# Designing an antibody against a Bdellovibrio ferredoxin domain

Our target is a (2Fe-2S) ferredoxin domain-containing protein from Bdellovibrio, or possibly one domain of it. The site is mostly helical, with a little loop, and mixes lysines and glutamates with some hydrophobic surface. Every structure and binding outcome here is computed, not measured.

Here is the target: MKHEENPWSKGIVLICTKCHKSISPKLLEEEGNSADNLKMFLKKSFKESGDGSKIRVVTTSCLDVCIDDTQAVTFASTEGETETFAIHPEKDREKLLKHLYQKIK

And here is our starting antibody Fv: VH: EVQLVESGGGLVQPGGSLRLSCAASGFTISTYFIHWVRQAPGKGLEWVASIRSSIDSTYYADSVKGRFTISADTSKNTAYLQMNSLRAEDTAVYYCARLDLFQRPAKNYWGQGTLVTVSS VL: DIQMTQSPSSLSASVGDRVTITCRASQSIDDLLAWYQQKPGKAPKLLIYSATTLQSGVPSRFSGSRSGTDFTLTISSLQPEDFATYYCQQYYSMPLTFGQGTKVEIK

Folding the sequences together gives this model.
């Protein structure tokens, strides 16, 4: 087993694709999977600020943390802490983004 | 329609201060990066500072760190560049810009610029 | 910081000529390079982004290419309205940096 360095220096964001099935369609304005849309939003911002090498954003099939009508998101820091949020994937995305920027400073 | 309008340029003596404004219309300024880019007479473009106030992110060129402060007032939909301890080499046309290059098609908006002259 | 070395600093050309302008990045920037055109007294106008993608409304005589950290803007047949100064700009990371510019003049 060979140790490899992480390509992300500050952390990884995990977005559950399963949660979309538990979100009432009336709560969403965007078409498509809410996890994929949120991923694209976060990645665009980190690229714009030049922080793309600090933080990785991926979608995953299950985090086992879905709460009805919410999008589960986990942030795992390279410093060892993990945080899990249940958010509105469209209305809370700027607040989530602000939090993540504070974490990768 | 998206517009950016700079104002506040003028003549100032070395060591003086000046505040530039970038009034935005057609979009909410706080959720985008707004950039200040300057161009000295007869010279090229130089990035100065950037802000995205919704995430409390600010960035500065080394040439202006400690002297310039970028800020935004969401209620006025306006970004500002406070310039202190001005030097002759700060003389330039200052543009504010929204440079959305990570989307397809790209969005690229510039103001018409405001002239700052630092001279005795 | 990422330095953008642009060449030439100026060139003279005739209408109809093929013009090439190059930028070299001091480190890898992937394809995160833009080309701008600027005319006197005006703000820069975006021509190309992502190294090779033509901005909407820009004539097809403009093209961009990349080989590693070397980037090229080509004007396949120079027109009278193309006499301007051209800048490359990397947007891989802050500080955002520009090449020093290439002034294209009529011969």

Binder residues carry a VH or VL label, and unlabelled residues are the target's. Numbering runs sequentially along each chain, without an antibody scheme.

At the start, CDR-H2 supplies much of the interface: VH R52 pairs with E48 and E94, VH D56 pairs with K98, and VH I55 lies against L97, K98 and Y101. From the other heavy-chain loops, VH F33 and VH F102 meet E48. Each trial edits the best design so far, which we'll call the working design.

## VH R52->K and VH D56->H

Given VH R52->K and VH D56->H, predicted binding drops. The lysine keeps the arginine's hydrogen bond to S45 but loses its salt bridges to E48 and E94. The histidine touches and hydrogen-bonds to K98, replacing another salt bridge. Weaker charge pairing is a likely cause, though we can't divide the blame.

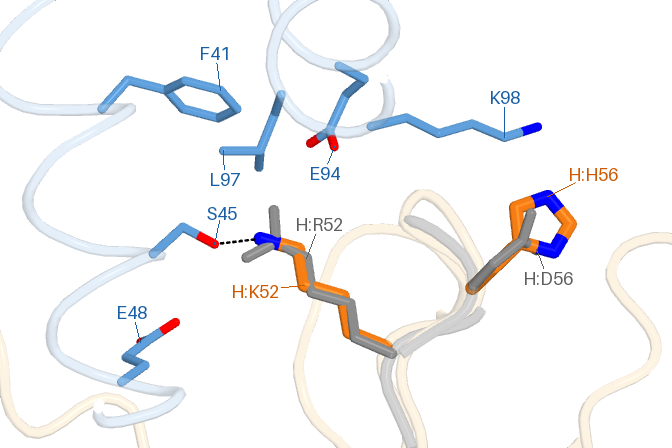
VH R52->K and VH D56->H near S45, E48, E94 and K98, with old side chains gray, new ones orange and target residues blue. Throughout, dashed lines are the polar contacts of just the one model drawn; only those that persist from model to model count as bonds in the text.

## VH S57->A and VH K107->F

With VH S57->A and VH K107->F, the binder is predicted to bind better. In CDR-H2, the serine only grazes Y101, whereas alanine settles against it, and VH Y59 gains a hydrogen bond to that tyrosine. VH 107, in CDR-H3, has no stable target contact either way. The contacts point toward alanine, but neither edit is isolated. We carry both forward.

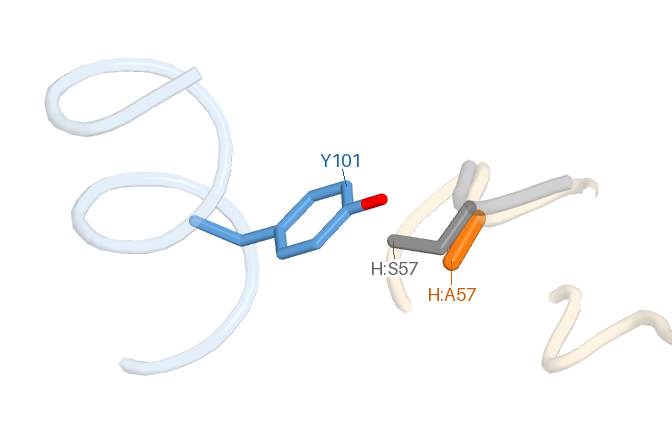
VH S57->A beside Y101.

## VH R52->K and VH A57->G

For VH R52->K with VH A57->G, the prediction flags an affinity loss. Lysine again keeps S45 and misses the glutamates. Glycine, lacking a methyl group, lets go of Y101. Nearby, VH S54 loses E94, VH I55 loses K98 and VH Y59 loses Y101, suggesting that the loop sits less snugly.

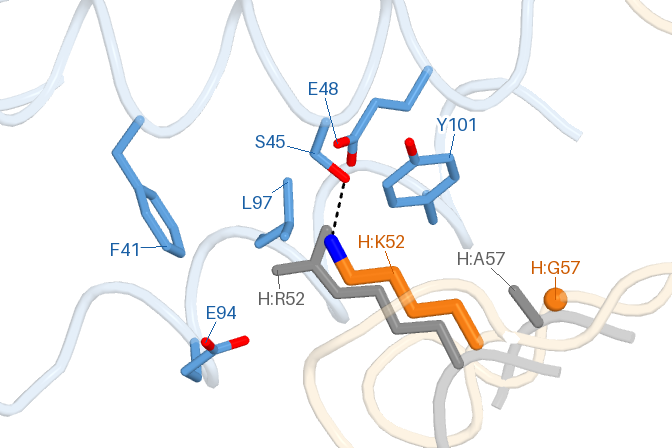
VH R52->K and VH A57->G near S45, E48, E94 and Y101.

## VH T31->S and VH R52->F

For the variant with VH T31->S and VH R52->F, computed affinity declines sharply. Beforehand, the CDR-H1 threonine rests on E94, one of the arginine's partners. Afterwards, the binder can't be placed reliably, so we have no new contacts to read. Phenylalanine's inability to form salt bridges is a plausible cause, but serine may contribute.

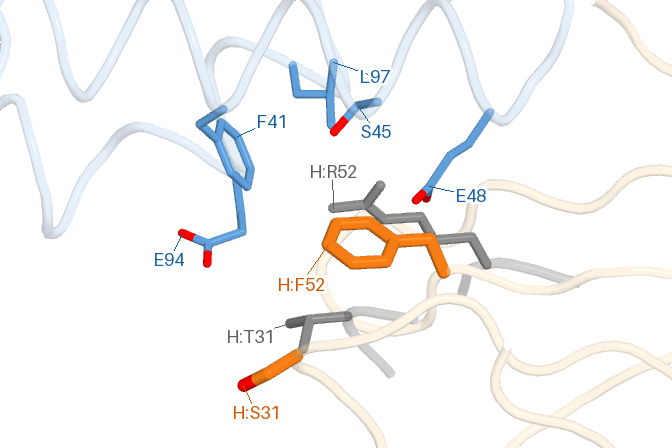
VH R52->F and VH T31->S near S45, E48 and E94.

## VH F102->W

VH F102->W is a large loss for predicted binding. This CDR-H3 phenylalanine lies against K44, K47 and E48; remember that charged side chains have carbon stems a ring can rest on. Tryptophan keeps K44 and E48 but loses K47. Perhaps the larger ring fits poorly, though the contacts hardly explain so steep a fall.

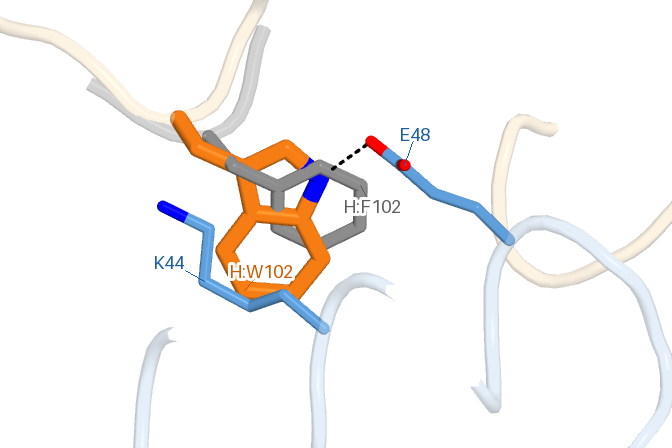
VH F102->W near K44 and E48, with the old binder superimposed on the new pose.

## VH T31->N

Given VH T31->N, modelled binding drops. Asparagine touches E94 just as threonine does, but over in CDR-H2, VH A57 and VH Y59 lose their contacts with Y101. Replacing the branched threonine may therefore shift how the binder sits.

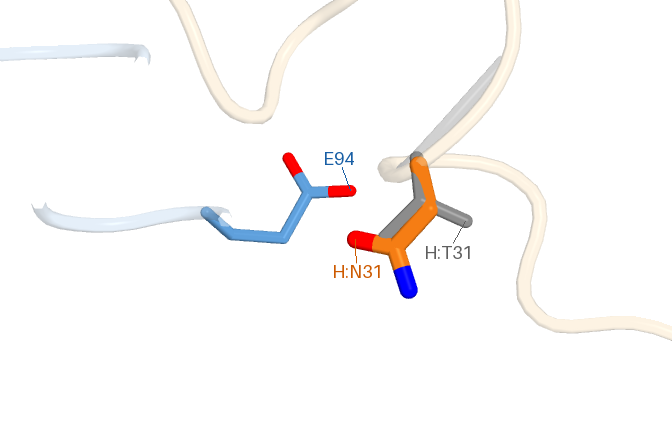
VH T31->N beside E94.

## VH R52->K

As for VH R52->K alone, the binder ends up with worse predicted binding. This time lysine pairs with E48 and gives up S45 and E94. So positive charge alone seems insufficient: arginine's broad guanidinium group can engage several partners at once, and none of our lysine variants reproduces that network.

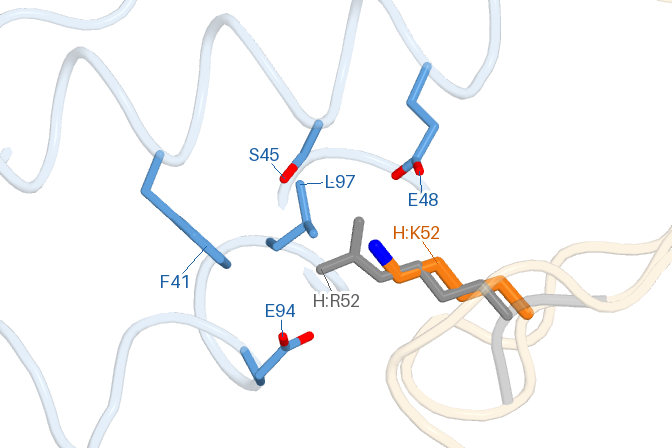
VH R52->K near S45, E48 and E94.

## VH S30->D and VH A57->S

VH S30->D with VH A57->S is flagged for a large predicted affinity loss. The restored serine hardly reaches Y101, and VH Y59 trades its hydrogen bond there for contact with S49. VH 30, in CDR-H1, makes no lasting contact before or after. Its new charge might be unwelcome near E94, but we can't separate the edits.

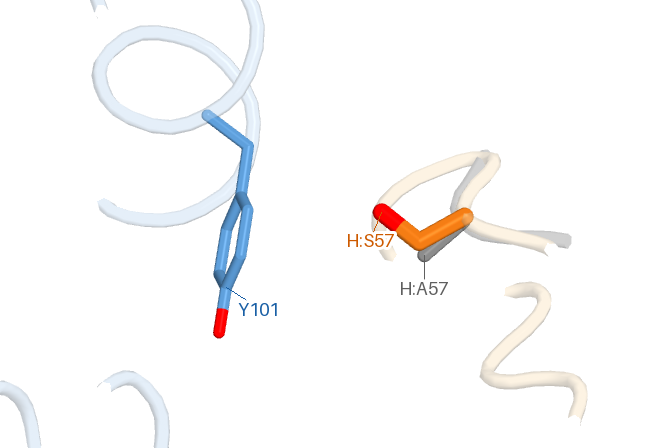
VH A57->S beside Y101.

## VH I55->V and VH F102->E

For the variant with VH I55->V and VH F102->E, expected affinity declines steeply. Valine keeps isoleucine's partners, L97, K98 and Y101. Glutamate replaces the ring's packing with a salt bridge to K47. Meanwhile VH R52 loses E48, VH F33 loses S49, and VH Y59 moves from Y101 to S49 and D51. The new charge pair may be poor compensation for the ring, although the shorter valine could also matter.

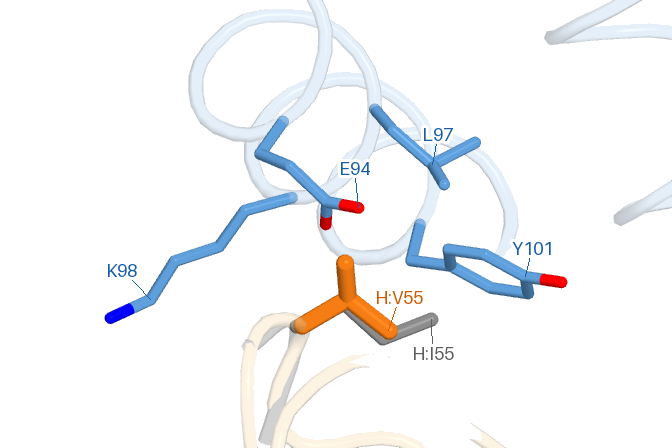
VH I55->V near L97, K98 and Y101.

## VL M94->Y

VL M94->Y is a gain for predicted binding. In CDR-L3, methionine only brushes E48, while tyrosine rests against S49. VH Y59 also gains a hydrogen bond to the S49 backbone. The rigid ring probably fills this edge of the site better, and it joins the working design.

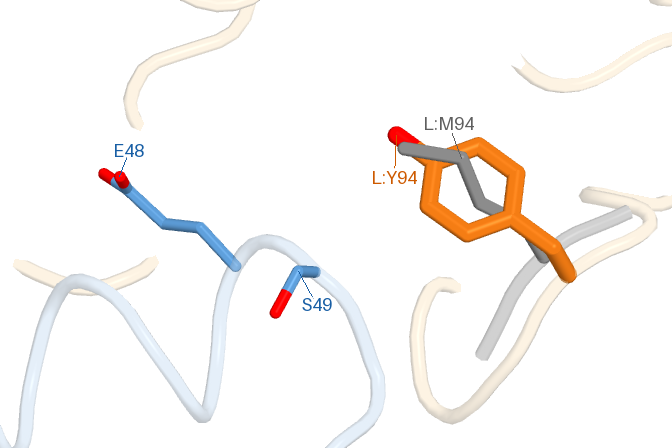
VL M94->Y near E48 and S49.

## VH Q103->D

Given VH Q103->D, computed binding stays about level. The CDR-H3 glutamine touches and hydrogen-bonds to K44. Aspartate makes a salt bridge instead, and VH F102 picks up contact with that lysine. The cost of stripping water from the charges may offset the attraction. We keep glutamine.

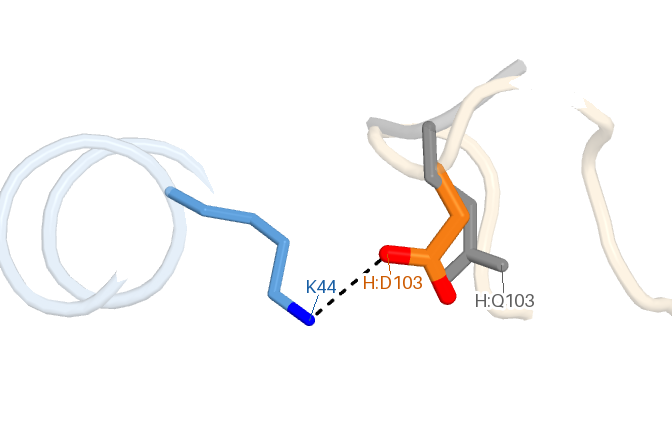
VH Q103->D beside K44.

## VH F33->V

As for VH F33->V, the binder is expected to bind far worse. The CDR-H1 ring covers E48 and S49, whereas valine scarcely reaches E48. VH Y59 gains packing against S49 and VL Y94 bonds to the E48 backbone, but VH I55 loses a backbone hydrogen bond to Q102. Those adjustments apparently can't replace the missing bulk.

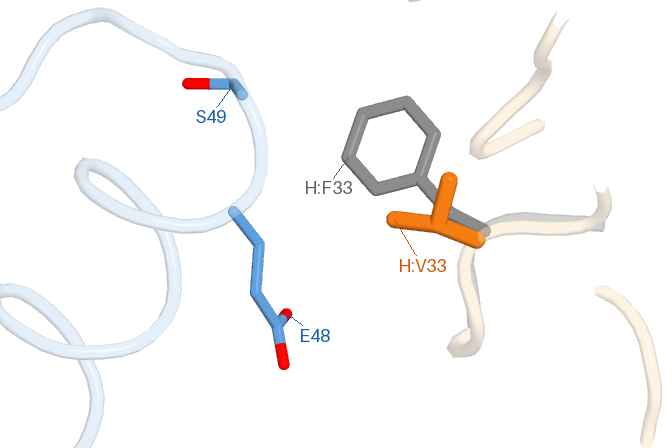
VH F33->V near E48 and S49.

## VH I55->E

For VH I55->E, the prediction flags a severe affinity loss. Isoleucine nestles among L97, K98 and Y101; with glutamate, no dependable pose emerges. A neighbouring lysine might seem to invite an acid, but this position probably needs nonpolar packing, and E94 is close enough to add repulsion.

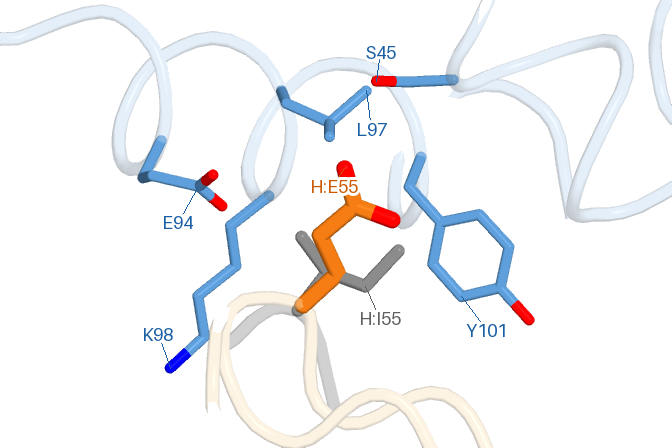
VH I55->E near E94, L97, K98 and Y101, with the variant superimposed on the earlier design's pose.

## VH R52->Q

For the VH R52->Q variant, modelled affinity declines greatly, and the binder's placement becomes uncertain. Glutamine can hydrogen-bond, but it is shorter than arginine and has no charge to offer E48 and E94. Alongside the lysine results, this suggests that both charge and shape matter.

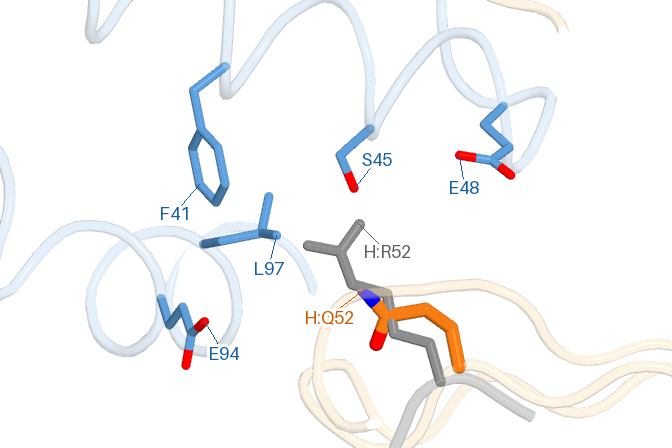
VH R52->Q near S45, E48 and E94.

## VH S54->K and VL Y92->R

Together, VH S54->K and VL Y92->R are a large loss for predicted binding. In the working design, the CDR-H2 serine hydrogen-bonds to E94, and the CDR-L3 tyrosine skims G50. The variant yields no trustworthy pose. Lysine may be too long for the serine's space, but either edit could be responsible.

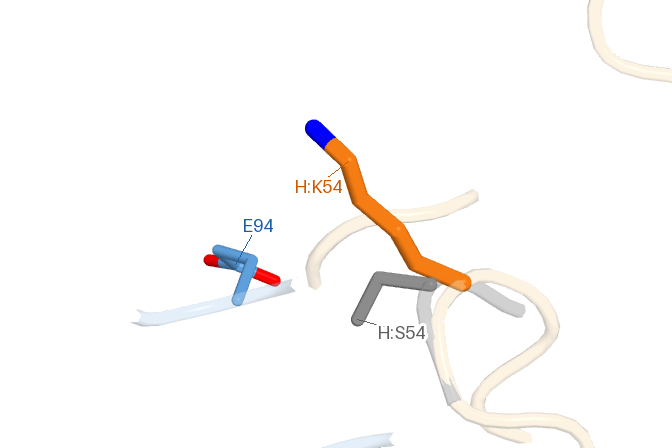
VH S54->K beside E94.

## What this target wants from a binder

Our best design carries VH S57->A, VH K107->F and VL M94->Y. It is predicted to bind far better than the start, with a confidently modelled interface.

Here is its sequence: VH: EVQLVESGGGLVQPGGSLRLSCAASGFTISTYFIHWVRQAPGKGLEWVASIRSSIDATYYADSVKGRFTISADTSKNTAYLQMNSLRAEDTAVYYCARLDLFQRPAFNYWGQGTLVTVSS VL: DIQMTQSPSSLSASVGDRVTITCRASQSIDDLLAWYQQKPGKAPKLLIYSATTLQSGVPSRFSGSRSGTDFTLTISSLQPEDFATYYCQQYYSYPLTFGQGTKVEIK

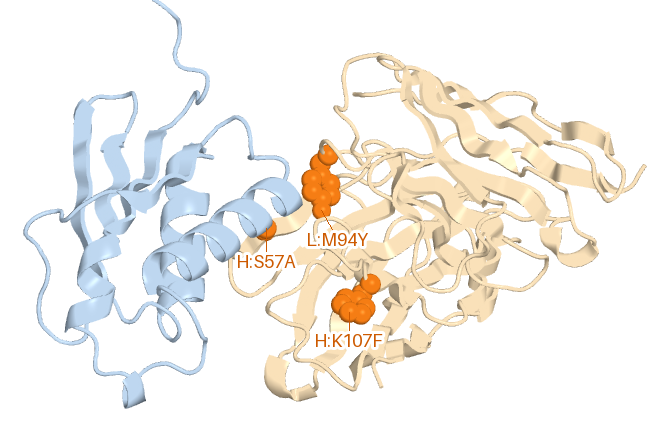
The whole final complex, with the target pale blue, the binder pale orange and side chains that differ from the start as orange spheres.

So what do we take away? The predictions favor arginine at VH 52, linking S45, E48 and E94, and hydrophobic isoleucine at VH 55 against L97, K98 and Y101. They favor phenylalanines at VH 33 and VH 102 around E48, and tyrosine at VL 94 against S49.

With less direct evidence, they favor alanine at VH 57, which joins VH Y59 in holding Y101, along with serine at VH 54 for E94 and aspartate at VH 56 for K98. Threonine fares better than asparagine at VH 31, while VH 103 accepts glutamine or aspartate.

They advise against replacing the arginine, shrinking VH F33, enlarging VH F102, or putting a charge into a packing position simply because an opposite charge lies nearby. Even on this highly charged surface, much of the predicted binding seems to come from well-fitted nonpolar side chains.